The starting design is a 113-residue nanobody that sits against Gp34 with all three CDRs and a little of its framework.

Target: MAHDLQKMMDGELVRLQLEIKKEQERRLAEKMIPVFGVWQSPINQYEFADPEQAISCAAGLLDKVLREVKDDLSKEGGLQGWNGNLLRIYVQHVNESDFAVLQPYLKDK

Starting design: EVQLVESGGGVVQPGGSLRLSCVASRILSFPRIDAWYRQTPGNQRDWLATINFFGETSYADSVKGRFTVSRDNAKNTVYLQMNSLRPEDTALYYCRDAIFDYWGQGTLVTVSS

Structure prediction before any mutation:
């Protein structure tokens, strides 16, 4: 009786350990998907699945900023109120569930 | 589909405080980027505050020093703490998600004696 219960409980422990290991391996292998973004202070954010589109977006925004700075420098008094925290390129890794929520809203140009 | 719900509006005396909340209908594993706006009748929505992906905050001059935006990612909630309220702060307050490009329904704040 006690021996049979011990063998049965040892078998249950092995099954549980295998299930835990399977879940741990599944979580470790969970696909993380990069999303590429451009932040322009104070209200603009653009996110892309394609890093080349994020780079192109940032380049266009930067060119626009540099033209505005150049114009201000040409005026009497120079730069006023300009700050350097204008643009950031970033990458965010999201799981598949969150990517599915994001995907319809990602920019493609 | 993600939806935004604002709450916490109400009637308060001048000099009082309120805390607004903006809850997304779906919990996401990444930080939201949210902005607060307000609108009075017959006027455009005015930008007030933003919290970006990095947790950095920005404020319009009209509210700087009185309003504070913050975020709790575990609750998928963005807050607007409003202090030293004035009658001119009376408005319908909205949150907006820049990624999903949509607005909540708004929550009314009335500052009146």
């Amino acid at each position: 009786m006690a021996h049979d219960l011990q063998k049965m409980m040892d078998g249950e422990l092995v099954r549980l350990q295998l299930e835990i290991k399977k879940e741990q391996e599944r979580r470790l292998a969970e696909k993380m998907i990069p999303v590429f973004g451009v932040w322009q202070s104070p209200i603009n954010q653009y996110e892309f699945a394609d890093p080349e589109q994020a780079i192109s977006c940032a380049a266009g925004l930067l060119d626009k900023v540099l033209r505005e700075v150049k114009d201000d420098l040409s005026k009497e008094g120079g730069l006023q109120g300009w700050n350097g925290n204008l643009l950031r390129i970033y990458v965010q890794h999201v799981n598949e569930s969150d990517f599915a929520v994001l995907q319809p809203y990602l920019k493609d140009k | 589909e993600v939806q935004l719900v604002e709450s916490g509006g109400g009637v308060v005396q001048p000099g009082g405080s309120l805390r607004l909340s903006c809850v997304a209908s779906r919990i996401l594993s990444f930080p939201r980027i949210d902005a607060w706006y307000r609108q009075t009748p017959g006027n455009q929505r005015d930008w007030l505050a933003t919290i970006n992906f990095f947790g950095e905050t920005s404020y319009a001059d009209s509210v700087k020093g009185r309003f504070t935006v913050s975020r709790d990612n575990a609750k998928n909630t963005v807050y607007l703490q409003m202090n030293s309220l004035r009658p001119e702060d009376t408005a319908l307050y909205y949150c907006r998600d820049a990624i999903f490009d949509y607005w909540g329904q708004g929550t009314l704040v009335t500052v009146s004696s």

Numbering runs sequentially along each chain and follows no antibody scheme. The nanobody's CDR1 reaches from the target helix carrying D98, V101 and L102 across to the strands bearing Q92, Q45 and W39. CDR2 lies over the target's W39, R88 and Y90, and shares the region around target P42 with the binder's framework residue W47. CDR3 meets the target's Q45 and E47 and the helix as far as Y105. All structures and binding effects here are computed, and only experiments could confirm them. Each trial is compared with the parent, the best design up to that point.

The first trial is E56→Y in CDR2, where the glutamate forms a salt bridge with the target's R88. It is expected to reduce affinity. The variant cannot be placed on the target with confidence, so there are no new contacts to read, but losing the negative charge opposite the arginine is a plausible cause. E56 stays.

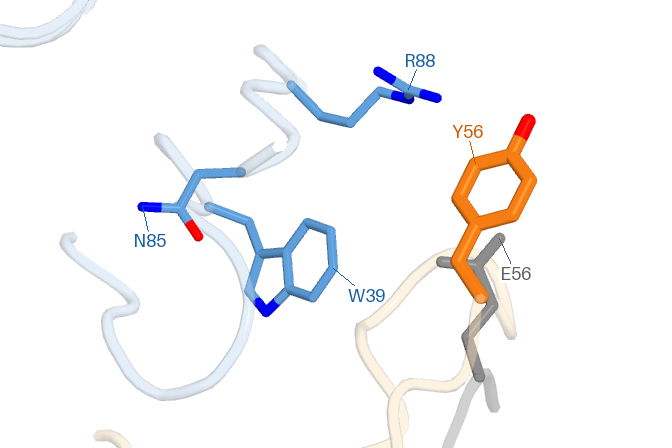
E56→Y near target W39, N85 and R88, with the old side chain in gray, the new one in orange and target residues in blue. Here and below, any dashes link polar atoms that lie close in one sampled model; only those that persist from model to model count as bonds in the text.

F30→S takes a CDR1 ring that lies against target Q92, V94, D98 and L102. Predicted affinity is about the same. The serine hydrogen-bonds to Q92, while the binder's L28 reaches target L102 and its R32 engages target E47 and Q92; binder R26 leaves target V101. These rearrangements may make up for the missing ring. The parent is unchanged.

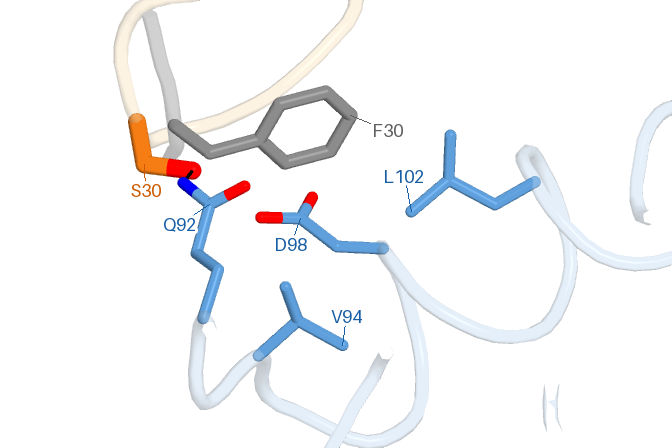
F30→S with target Q92, V94, D98 and L102.

Next comes R26→P, at a CDR1 arginine that rests on target V101. This too is expected to leave affinity much as it is. The proline has no lasting contact, and the backbone of binder P31 picks up a hydrogen bond to target Q92. In this parent the arginine seems to contribute little, though it is retained.

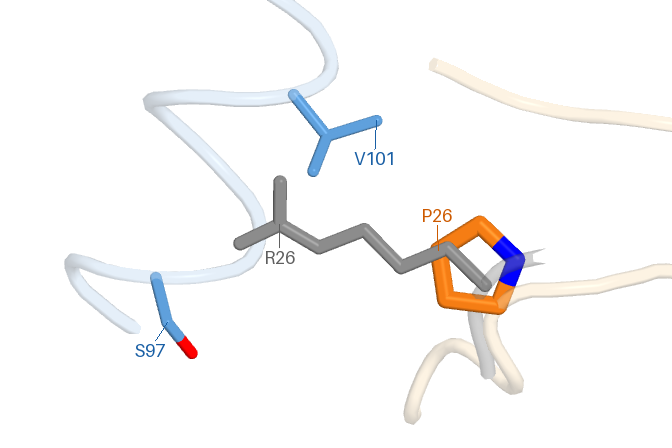
R26→P with target S97 and V101.

In CDR3, I99→H replaces an isoleucine lying across target Q45 and E47. No real change in affinity is predicted. The histidine touches Q45 and target L102, hydrogen-bonds to E47 and makes a backbone hydrogen bond with Q45, which binder A98 now also touches. The new bonds may only repay the cost of stripping water from polar groups. I99 remains.

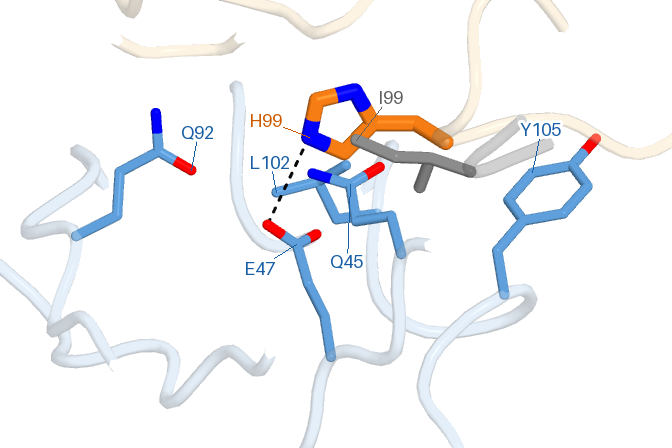
I99→H with target Q45, E47, Q92, L102 and Y105.

I33→S alters a CDR1 residue in contact with target W39 and Q45, and is expected to enhance affinity. The serine still touches W39 and now hydrogen-bonds to Q45. Binder F53 also reaches Q45, while binder F30 loses target L102. A small hydroxyl probably suits the glutamine's amide better than a branched hydrocarbon does, and may leave room for the neighbouring ring. This variant becomes the parent.

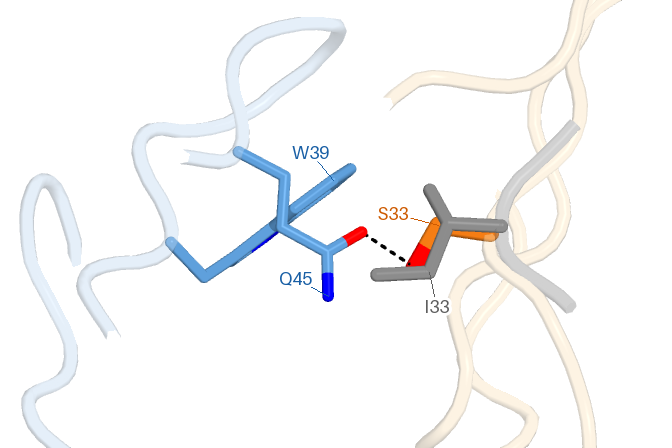
I33→S with target W39 and Q45.

The following trial combines S33→I + F53→I + E56→S. In the parent, S33 meets target W39 and Q45, F53 lies on Q45 and Y90, and E56 pairs with R88. The combination is expected to reduce affinity greatly, and it yields no reliable binding pose. A hydrogen-bonding hydroxyl, an aromatic ring and a charge all go at once, so the loss cannot be assigned to any one of them. None of the substitutions is kept.

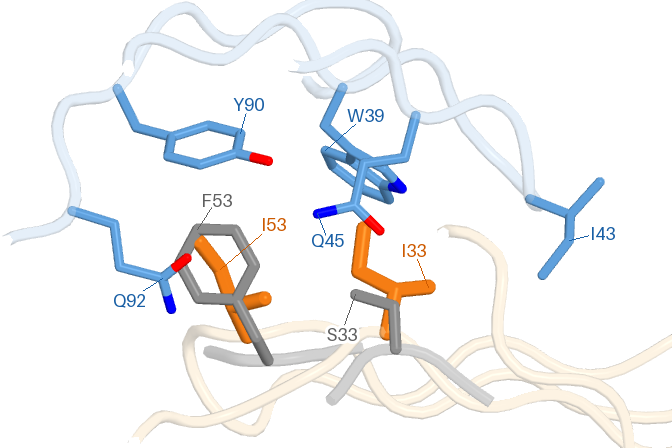
F53→I and S33→I with target W39, I43, Q45, Y90 and Q92.

L28→W changes a CDR1 leucine that sits against D98 and V101 on the target helix. Here the prediction is for enhanced affinity. The tryptophan keeps those contacts and extends to target L102, and binder R26 gains a hydrogen bond to target S97. The broad indole likely covers the nonpolar face of the helix more fully, and may help seat the nearby arginine. W28 joins S33 in the new parent.

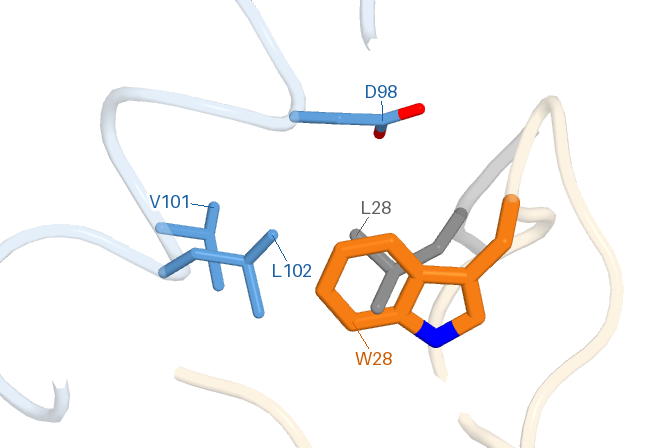
L28→W with target D98, V101 and L102.

I99→W is made at the CDR3 isoleucine, which by now touches target Q45, E47 and Y105. A large reduction in affinity is expected. Yet the tryptophan holds those neighbours and adds target Y46, L106 and K107, and binder R32 forms a salt bridge with E47. The contacts do not explain the loss. Since isoleucine and histidine are both accommodated, the indole may simply be too bulky to fit without strain. The parent keeps I99.

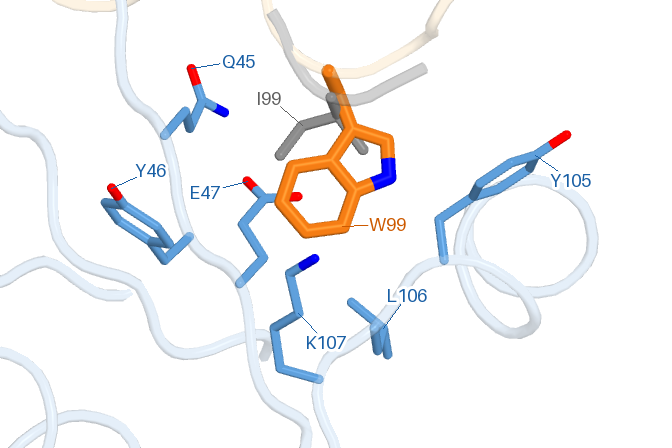
I99→W with target Q45, Y46, E47, Y105, L106 and K107.

Back in CDR2, F54→T replaces a ring that leans on target R88. Affinity is predicted to hold roughly level. The threonine still touches R88, and binder F53 trades its contact with target Q45 for one with the arginine. An aromatic side chain appears unnecessary at position 54, but with no gain the parent stands.

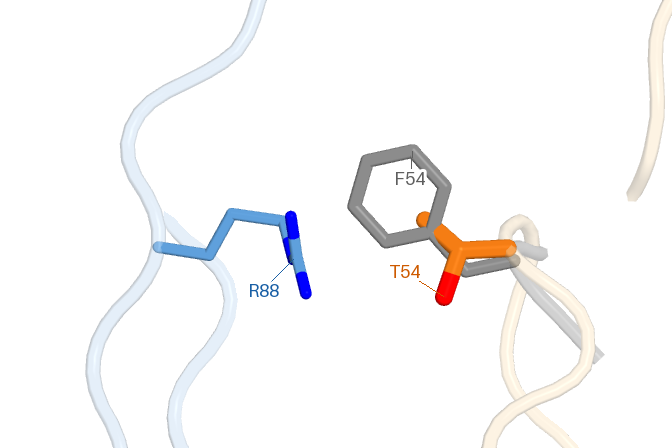
F54→T with target R88.

E56→D shortens the acid that pairs with target R88 by one methylene. The expected effect on affinity is negligible. Aspartate makes the same salt bridge, presumably because the long, flexible arginine can adjust. Set beside the tyrosine trial, this suggests that charge matters more here than exact reach. Glutamate is retained.

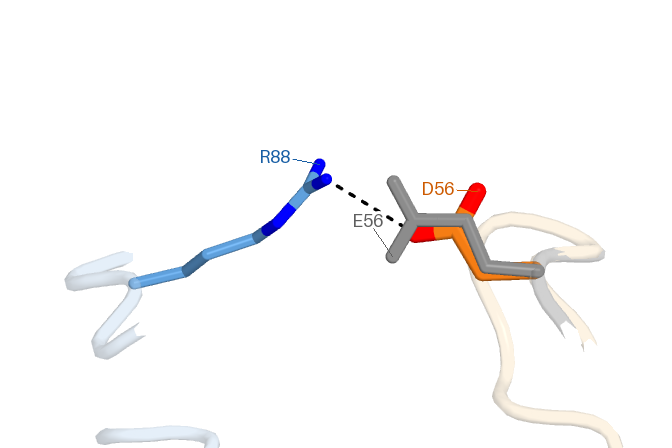
E56→D with target R88.

S29→P concerns a CDR1 serine that hydrogen-bonds to target D98 through both its backbone and its side chain. It is expected to reduce affinity sharply, and no dependable pose emerges. Proline has neither a hydroxyl nor a backbone NH to offer the carboxylate, and it restricts the loop's shape, any of which could account for the result. S29 stays.

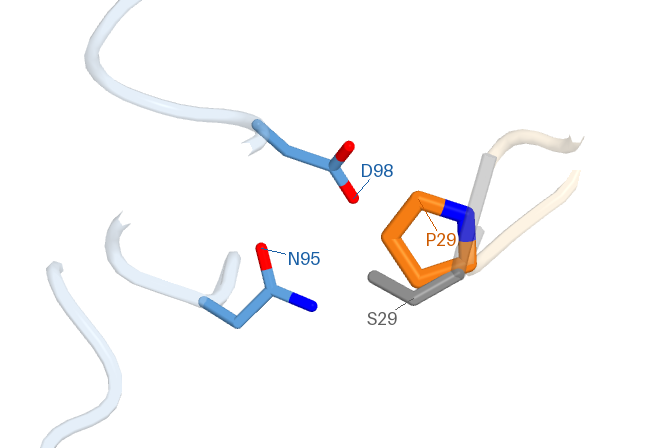
S29→P, laid onto the earlier design's pose, with target N95 and D98.

With R32→Y, the residue replaced is a CDR1 arginine that only grazes target L102. Affinity is expected to be greatly reduced. The tyrosine finds no stable partner, and binder R26 loses its hydrogen bonds to target S97 and its salt bridge with D98. Binder I27, F54 and Y102 gain contacts with target V101, Y90 and Y105 respectively, evidently without compensating. R32 may help hold CDR1 in shape despite its slight direct contact, and it is kept.

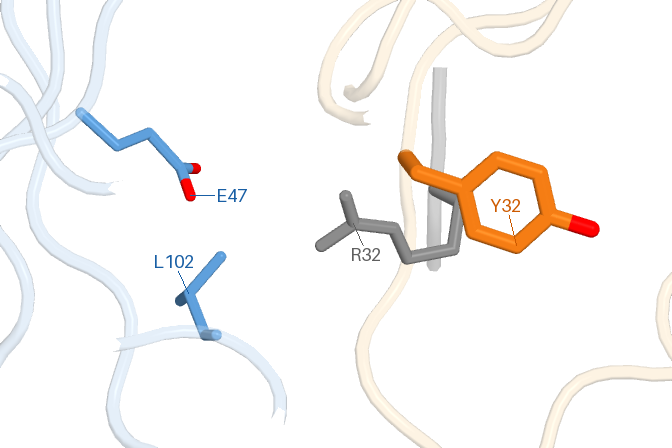
R32→Y with target E47 and L102.

The binder's D101, in CDR3, just brushes target Y105, and the next trial is D101→F. The substitution is expected to reduce affinity. The phenylalanine settles on no part of the target, although binder Y102 gains a hydrogen bond to Y105. The contacts offer no clear reason; perhaps an exposed hydrophobic ring serves this loop less well than a solvated acid. The aspartate remains.

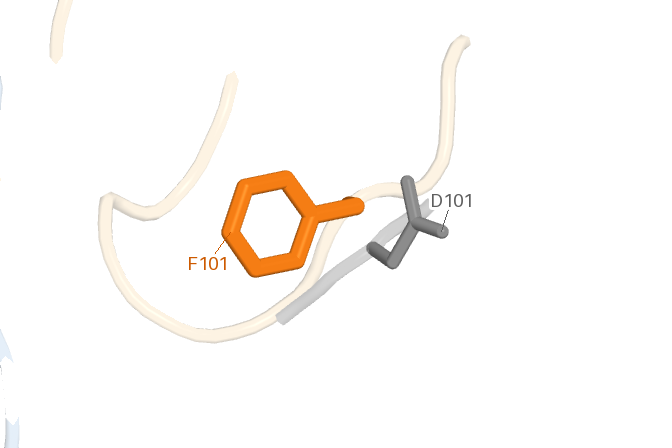
D101→F, with no target residue close enough to be drawn.

F30→L + F54→T + S58→P spans CDR1 and CDR2. In the parent, F30 touches target Q92, V94 and D98, F54 leans on R88, and S58 is only marginally in contact with target S41 and P42. Together the substitutions are expected to enhance affinity. L30 keeps only Q92, T54 stays on R88, P58 rests against P42, and binder F53 again swaps Q45 for R88. F54→T alone was neutral in this parent, which points toward the other substitutions or their combination. Proline might stiffen CDR2 while offering P42 a nonpolar surface, but no trial isolates it. All three pass into the new parent.

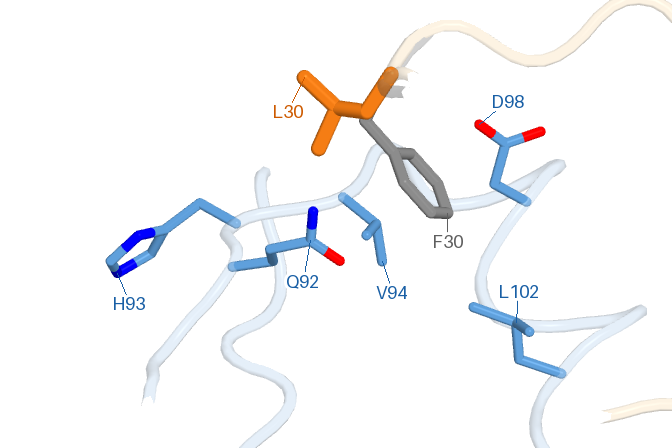
F30→L with target Q92, H93, V94, D98 and L102.

W28→L puts the original leucine in place of the tryptophan covering target D98, V101 and L102. The prediction is a steep reduction in affinity. Leucine reaches only V101, and binder R26 loses its bonds to target S97 and D98. This agrees with the earlier trial in the opposite direction, and suggests that the indole both covers the helix and supports the arginine's position. W28 is kept.

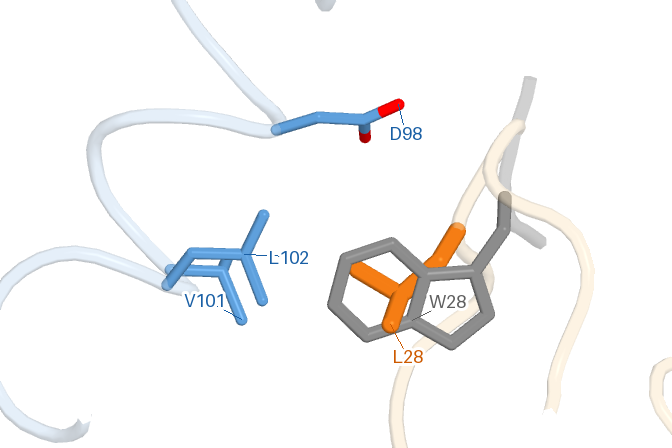
W28→L with target D98, V101 and L102.

F53→V is made at the CDR2 ring that now contacts target W39, R88 and Y90. It is expected to reduce affinity by a wide margin. Valine retains only Y90, binder S33 and T50 both lose W39, and binder T54 loses R88; the gain is a backbone hydrogen bond from binder P31 to target Q92. The phenyl ring probably fills the space among these large, flat side chains and steadies its neighbours, which valine is too short to do. F53 stays.

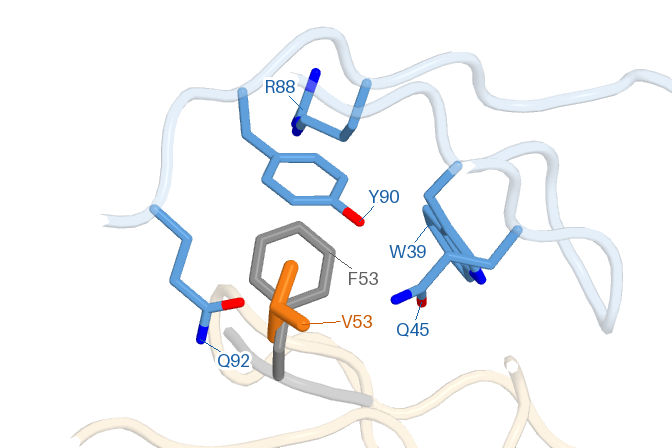
F53→V with target W39, Q45, R88, Y90 and Q92.

The best design overall carries L28→W + F30→L + I33→S + F54→T + S58→P. It is expected to bind far more strongly than the starting nanobody, and its interface is modelled with moderate confidence.

Final design: EVQLVESGGGVVQPGGSLRLSCVASRIWSLPRSDAWYRQTPGNQRDWLATINFTGETPYADSVKGRFTVSRDNAKNTVYLQMNSLRPEDTALYYCRDAIFDYWGQGTLVTVSS

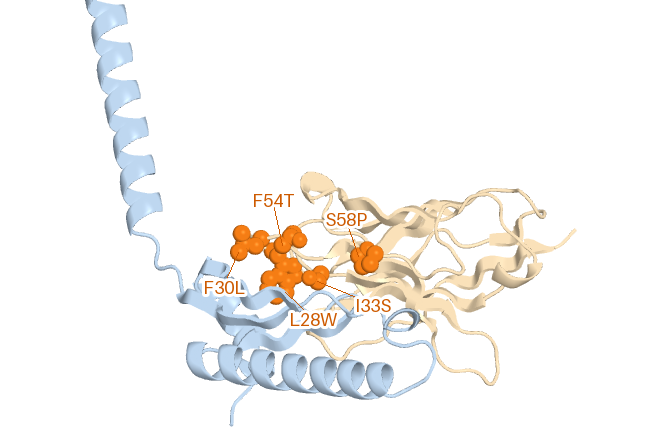
The final complex, with the target in pale blue, the binder in pale orange and the side chains that differ from the start as orange spheres.

On the target helix, the predictions favor a large aromatic at binder position 28 to cover V101 and L102, and a serine at 29 to hydrogen-bond with D98. Alongside the tryptophan, binder R26 adds polar links to target S97 and D98. Over the strands, they favor a small hydroxyl at binder position 33 facing target Q45, an aromatic ring at 53 among W39, R88 and Y90, and an acid of either length at 56 opposite R88. Binder position 99 accepts a medium-sized side chain, polar or nonpolar, while 30 and 54 can do without their rings. Binder W47, T50, N52 and F100 hold contacts in both the starting and final designs but are untested, and the value of P58 on its own is unresolved.

The predictions argue against proline at binder position 29, shrinking 28 or 53, removing the charge at 56, and tryptophan at 99. They also disfavor aromatics in place of the binder's R32 and D101, residues that seem to matter even though they hardly touch the target.